The target is a PCI domain-containing protein from Candidatus Lokiarchaeota archaeon: MDANHFVRDLNDAKKLMRNEKYLDALCILNKLKEADKAGNFDYNLTHKLYQLISNSQSLYNQQRVLSVVKKISHEQRSISFIDLKEMLNKQENVELDEQILRREVEILILRSLLNCKIKGNDLVF

The starting design is a 92-residue minibinder: MDEEKEDFIELQRSFIESKKKFVKELEEEIKKNAEFLDEEMLEDLKKILEKMSRAFEKFLRTDPPPDDLLKLDRLLRKLKGDVMYVKAKRER

In silico complex, binder last:
């Protein structure tokens, strides 16, 4: 893959991210990650690539966490972060450490996308 | 009404403490991998860490609005991306 192709794919991924299509963006970005392992691309391109991967992964994870938590909130009064982590893995195929999962939930509450409270190791609805 | 305000303050403090721990962990990971960074990347990482340190200090002195905490989260995502880059170069 030449540098011009790499840049075009980066721009395509950025466009997908602006439209909140983070999984589609990650598909392109992971292809570029493999190309970077095999090539010698400029620092500015590869540095930007990894920043976009990190951002897209976090925002995608937030979408999956939000989906699972909203379903649980209609069925239960509370759930532990351990159980939430397991459900997220089984239902959405997303694996997060408890600390990272807690952070994503905190961000969703701060964004007013979730209306719940964190009490100890439990999420309460 | 006072209960909701107290719950929000507790959430902010929990968020701030988690971010402090995460920043410390990322700083240690970058230190472990510093020899795999070129000078340009090291300067960028130092600037990012300094900016985050100032943001934490500011947030601890004030009652920060949610938008400021979201900006800190965006900075942490950038730093995480930088760590991923360093790890990828080390593994070559």
């Amino acid at each position: 893959m030449d540098a011009n192709h790499f840049v075009r794919d980066l721009n395509d991924a950025k466009k997908l991210m602006r439209n909140e299509k983070y999984l589609d963006a990650l598909c392109i970005l992971n292809k570029l990650k493999e190309a970077d392992k095999a090539g010698n691309f400029d620092y500015n391109l590869t540095h930007k690539l990894y920043q976009l991967i990190s951002n897209s992964q976090s925002l995608y994870n937030q979408q999956r966490v939000l989906s699972v938590v909203k379903k649980i909130s209609h069925e239960q009064r509370s759930i532990s972060f351990i159980d939430l982590k397991e459900m997220l893995n089984k239902q959405e195929n997303v694996e997060l450490d408890e600390q990272i999962l807690r952070r994503e939930v905190e961000i969703l509450i701060l964004r007013s996308l979730l209306n719940c409270k964190i009490k100890g190791n439990d999420l309460v609805f | 009404m006072d209960e909701e305000k107290e719950d929000f303050i507790e959430l902010q403090r929990s968020f701030i403490e988690s971010k402090k721990k995460f920043v410390k962990e990322l700083e240690e990971e970058i230190k472990k991998n510093a020899e795999f960074l070129d000078e340009e990347m090291l300067e960028d990482l130092k600037k990012i860490l300094e900016k985050m340190s100032r943001a934490f200090e500011k947030f601890l002195r004030t009652d920060p609005p949610p938008d400021d905490l979201l900006k800190l989260d965006r900075l942490l995502r950038k730093l995480k991306g930088d760590v991923m880059y360093v790890k990828a170069k080390r593994e070559r």

The site is mostly helical, with an aromatic patch at target Tyr43 and Tyr50, a polar stretch around target Gln51, Ser54 and Asn55, and charged and nonpolar side chains from target Arg103 to Arg111. The binder meets it mainly through helix 3. Residues belong to the binder unless marked as the target's. All structures and outcomes here are computed predictions, not measurements, and real binding may differ.

## Variant 1

What do D7W, D73F and M84F do to the starting design? They are predicted to weaken binding greatly. Asp7 and Asp73 had formed salt bridges with target Lys117 and Arg103, while Met84 lay against target Tyr50, Ile53 and Ser54. No reliable binding mode emerges, plausibly because aromatic rings cannot replace those charge pairs.

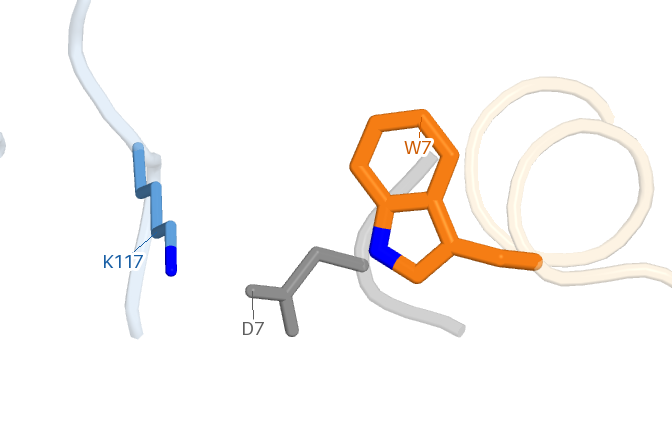
D7W near target Lys117, overlaid on the earlier pose, with the old side chain gray, the new orange and target residues blue. In every panel, a dashed line is a polar contact in that particular model; the text counts only contacts that most of the models share.

## Variant 2

How do F22K, P66L and L70I fare? Predicted affinity falls. Ile70 keeps the contact with target Arg111, and Leu66 settles against target Leu110, but Leu69 loses its hold on that same residue. Lys22 finds no lasting partner. One hydrophobic contact seems merely to replace another.

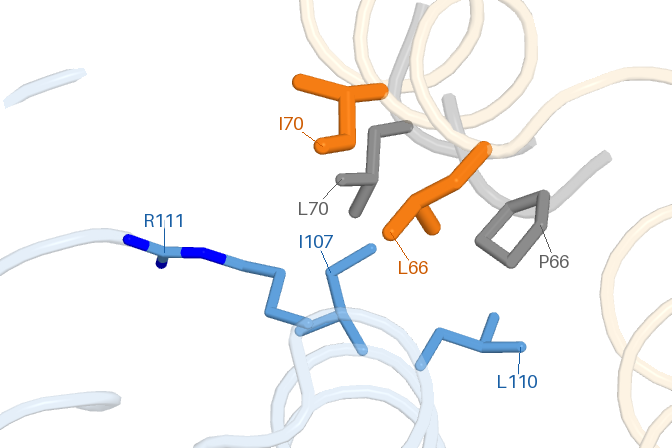
L70I and P66L beside target Ile107, Leu110 and Arg111.

## Variant 3

What about L76F and Y85H, both in helix 3? The variant scores far below the starting design and cannot be placed reliably. Leu76 had only grazed target Arg103, whereas Tyr85 rested against target Tyr43, Thr46 and Tyr50. Histidine may cover that patch poorly, though Phe76 could also contribute.

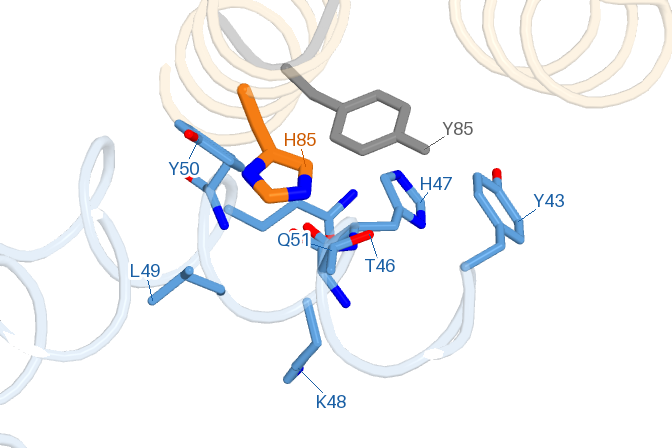
Y85H overlaid on the earlier pose, near target Tyr43, Thr46 and Tyr50.

## Variant 4

How does the complex respond to R77L, G81L and Y85W? They are predicted to destabilize it severely. Leu81 adds packing against target Tyr50 and Gln51, but Trp85 loses that tyrosine, and Leu77 gives up arginine's hydrogen bonds to target Ser54 and Asn55. Ser14 and Asp44 lose hydrogen bonds too, suggesting a widely disturbed fit.

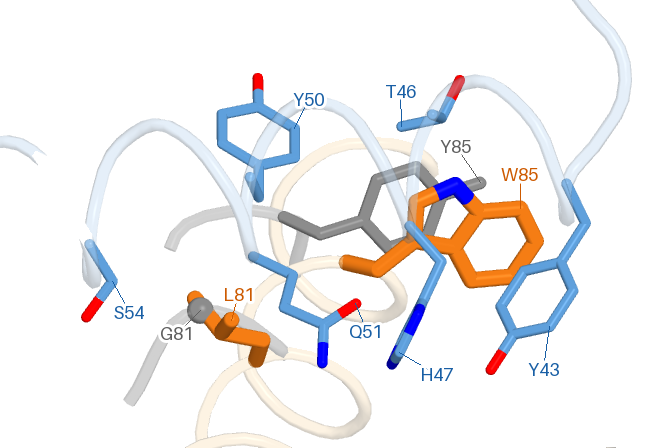
Y85W and G81L among target Tyr43, Thr46, Tyr50 and Gln51.

## Variant 5

Do K21W, K78R and M84Y help or hurt? Binding is predicted to weaken. Trp21 has no stable contact, and Arg78 stays against target Gln51. Tyr84 keeps target Tyr50 and Ser54 but misses target Ile53, which flexible methionine may reach more easily. Glu40 and Asp44 also lose interactions with target Tyr43.

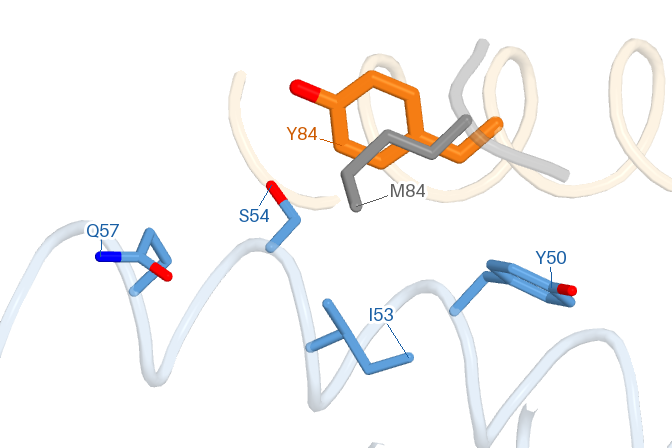
M84Y beside target Tyr50, Ile53 and Ser54.

## Variant 6

What follows from A88L and K89R, late in helix 3? This variant scores below the starting design. Leu88 touches target Tyr50 as alanine did, and position 89, previously unengaged, only brushes target Asp36 and Thr46. The contacts do not explain the decline.

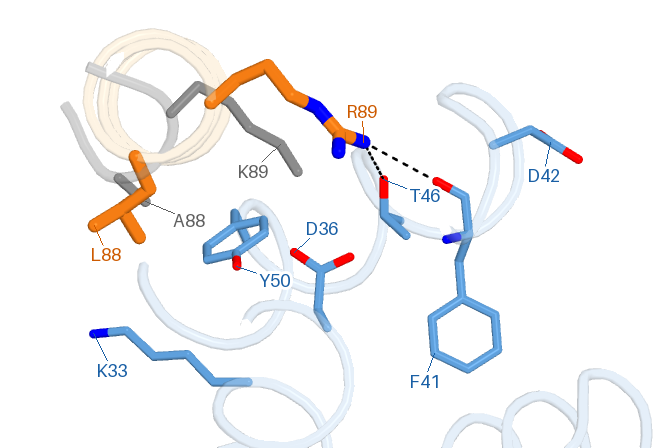
A88L and K89R near target Asp36, Thr46 and Tyr50.

## Variant 7

Where do M41I, D73N and R92K take the design? Predicted affinity falls sharply, and the binder's placement becomes uncertain. Met41 had touched target Tyr43, Asp73 had paired with target Arg103, and Arg92 had held target Asp36 through a salt bridge and a backbone hydrogen bond. Disrupting these polar links is a plausible cause.

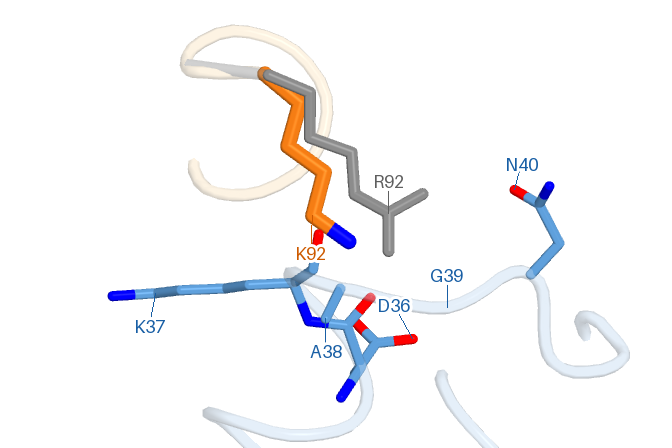
R92K overlaid on the earlier pose, near target Asp36 and Lys37.

## Variant 8

And D73N and R92K without M41I? The pair also scores far below the starting design, again without a dependable placement, so the drop does not require Ile41. Asparagine lacks the charge that complements target Arg103, and lysine lacks arginine's broad hydrogen-bonding group. Either change could matter.

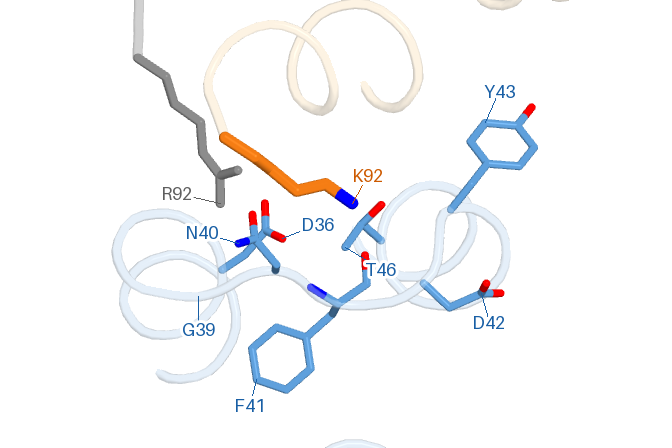
R92K overlaid on the earlier pose, with target Asp36, Gly39 and Asn40.

## Variant 9

What is the effect of L11T and Y85I? They are predicted to destabilize the complex greatly, leaving its arrangement unclear. Leu11, in helix 1, had rested on target Glu106 and Ile109, and Tyr85 on the aromatic patch. Both replacements are smaller and beta-branched, which may cost packing and helix stability.

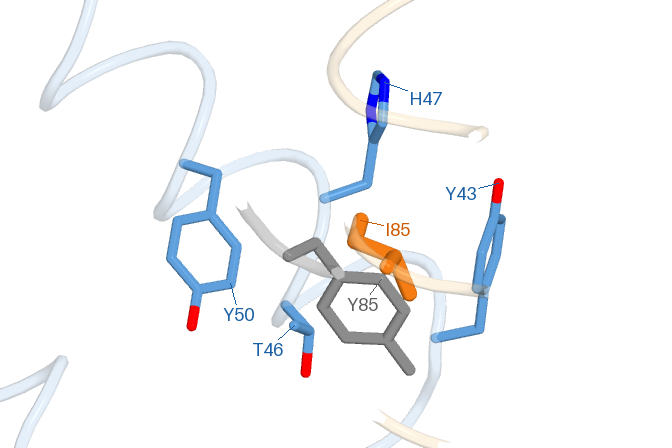
Y85I with target Tyr43, Thr46, His47 and Tyr50.

## Variant 10

Do the charge reversals E3K and K78E matter? Predicted affinity is essentially unchanged, and the starting design remains the current lead. Position 3 loses only a marginal contact with target Lys117. Glu78 lies against target Gln51 as lysine did, suggesting that this position tolerates either charge.

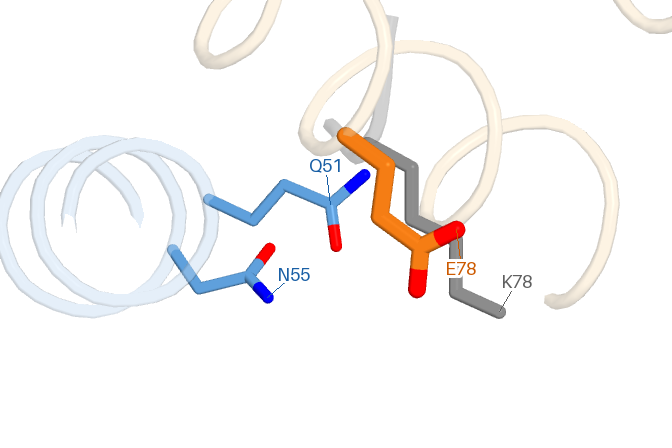
K78E beside target Gln51 and Asn55.

## Variant 11

What comes of S18T and K89R? They are predicted to strengthen binding, and both are carried forward in the current lead. Ser18, in helix 1, had no lasting contact, but threonine, with its extra methyl group, leans on target Arg103. Arg89 remains unengaged, so Thr18 is the likelier contributor, although it is not tested alone.

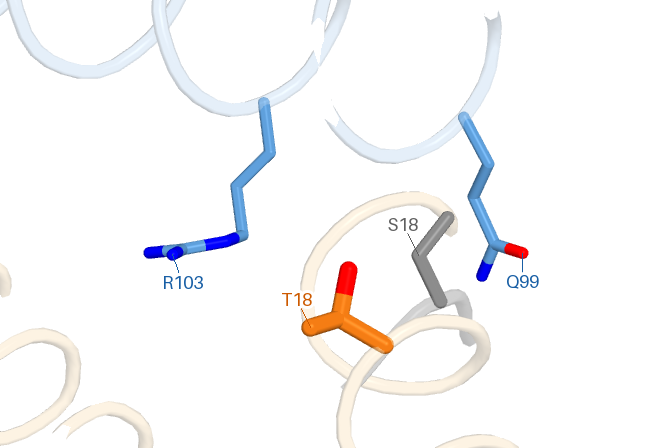
S18T near target Gln99 and Arg103, with the old binder overlaid on the new pose.

## Variant 12

How do E3I, E40D and D82K compare? The variant scores far below the current lead. Salt bridges that the lead's Glu3 makes with target Lys117 and Lys119 vanish, as does Glu40's contact with target Tyr43. Lys82 hydrogen-bonds to that tyrosine, abandoning aspartate's partners, target His47 and Gln51. The binder shifts and Arg77 loses its hydrogen bonds, perhaps because the acids had kept it aligned.

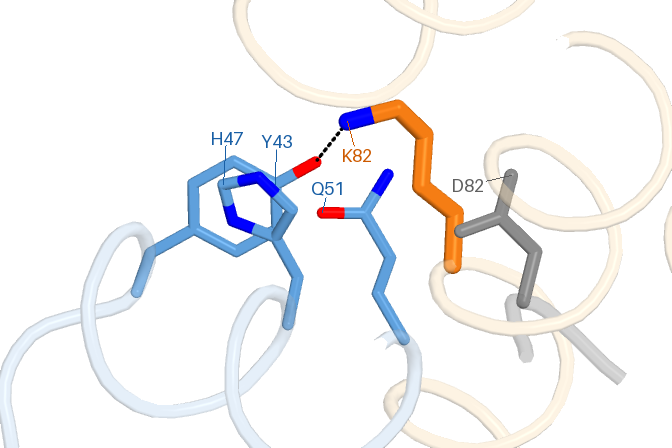
D82K among target Tyr43, His47 and Gln51.

## Variant 13

What happens with F22V and R77K? Predicted affinity falls steeply, and no trustworthy placement remains. In the current lead, Phe22 touches target Ile100, while Arg77 hydrogen-bonds to target Ser54 and Asn55 and lies along target Ser58 and Leu59. Positive charge alone may not sustain that network, though the smaller Val22 could share responsibility.

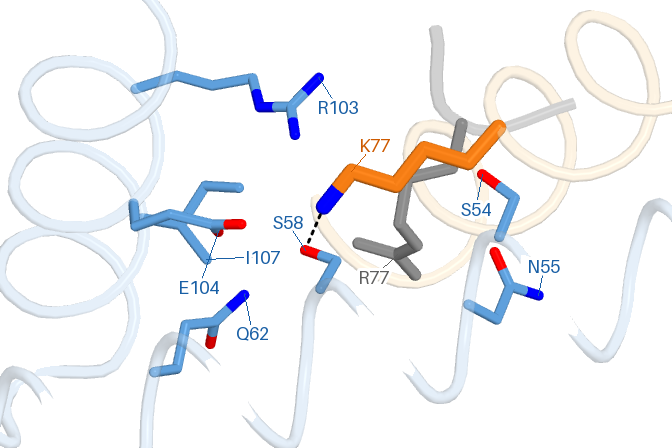
R77K near target Ser54, Asn55 and Ser58.

## Variant 14

Which way do M41I, P66K and K78D move things? Predicted affinity rises, and all three join the current lead. Where proline only grazed target Leu110, Lys66 lies along target Leu110 and Arg111 and hydrogen-bonds to that leucine's backbone and to target Ser112. Asp78 trades a backbone hydrogen bond with target Gln51 for a bond to target Asn55. Ile41 keeps target Tyr43, though Glu40 loses it. The new polar contacts plausibly help, but no mutation is isolated.

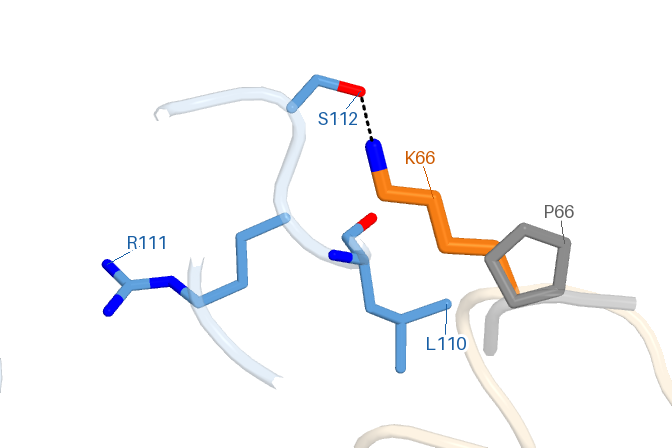
P66K beside target Leu110, Arg111 and Ser112.

## Variant 15

What do F15L, R77L and K80R bring? They are predicted to weaken binding relative to the current lead. Arg80 gains hydrogen bonds to target Ser54, but Leu15 loses phenylalanine's contact with target Ile107. Leu77 retains the backbone bond to target Ser54, yet its nonpolar side chain cannot hydrogen-bond to target Asn55. The losses apparently outweigh the gains.

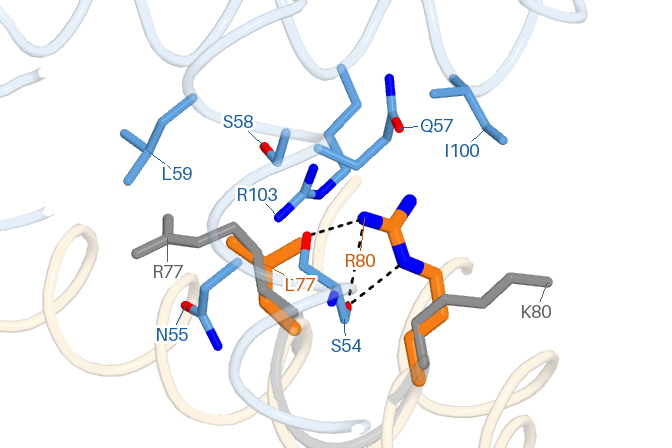
R77L and K80R near target Ser54, Asn55, Ser58 and Arg103.

## Variant 16

How does a variant with F8Y, S14A and D73N do? It scores below the current lead. Position 8 stays unengaged, Ala14 loses serine's hydrogen bond to target Glu106, and Asn73 keeps target Ile107 but forfeits the salt bridge to target Arg103. Thr18 and Lys66 also lose contacts, so these polar links may steady their surroundings.

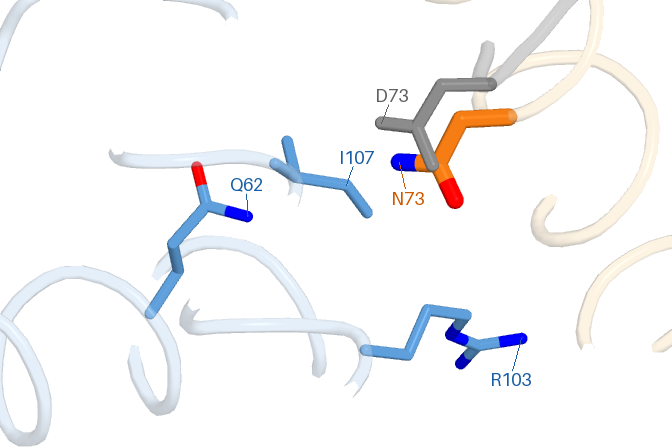
D73N with target Gln62, Arg103 and Ile107.

## Variant 17

What results from D44N, L49V and R74N? They are predicted to destabilize the complex, so the current lead stands. Asn74 removes a positive charge near target Lys48, but Asn44, in helix 2, now touches target Tyr43 without hydrogen-bonding to it. That loss may outweigh any relief from repulsion, or Val49, which has no stable target contact, may disturb the binder itself.

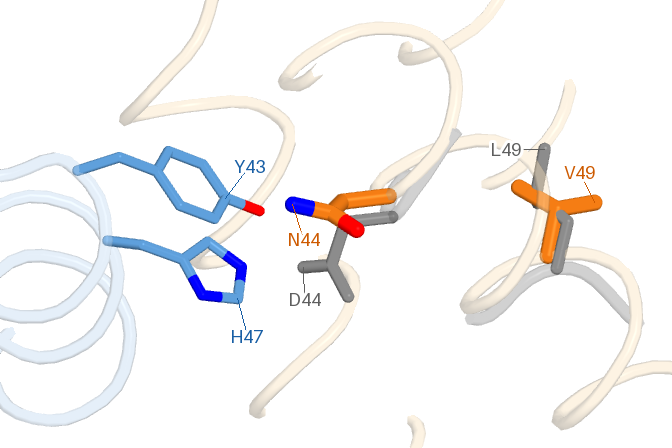
D44N and L49V, with target Tyr43 and His47.

## What this target wants

The best design is variant 14, which carries S18T, M41I, P66K, K78D and K89R. Its interface is confidently modelled, and its predicted binding is far stronger than at the start.

Its sequence is: MDEEKEDFIELQRSFIETKKKFVKELEEEIKKNAEFLDEEILEDLKKILEKMSRAFEKFLRTDPPKDDLLKLDRLLRDLKGDVMYVKARRER

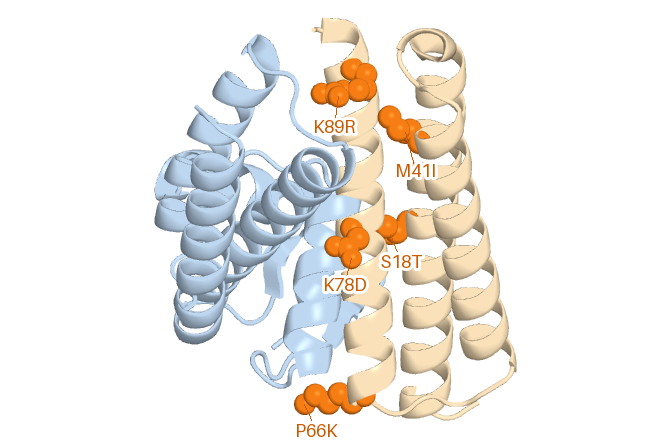
The whole complex, with the target pale blue, the binder pale orange and side chains changed from the start as orange spheres.

The predictions favor an interface carried by helix 3. At the aromatic patch, they prefer flexible Met84, aromatic Tyr85 and small Ala88 against target Tyr50, with nonpolar Ile41 and hydrogen-bonding Asp44 from helix 2 meeting target Tyr43. The middle suits polar partners: Arg77 and Asp78 for target Asn55, Asp82 for target His47 and Gln51, and negatively charged Asp73 for target Arg103.

Around target Leu110, the favored arrangement combines nonpolar Leu69 and Leu70 with Lys66, whose long chain can both pack and donate hydrogen bonds. Helix 1 supplies acidic Glu3 and Asp7 for target Lys117, the Ser14 hydroxyl for target Glu106, the Phe15 ring for target Ile107, and Thr18 against target Arg103.

The predictions argue against neutralizing Asp73, replacing Arg77 or Tyr85, reversing the charge of Asp82, or trading polar contacts for hydrophobic bulk. Because every variant combines mutations, these preferences are inferences, firmest where different variants agree.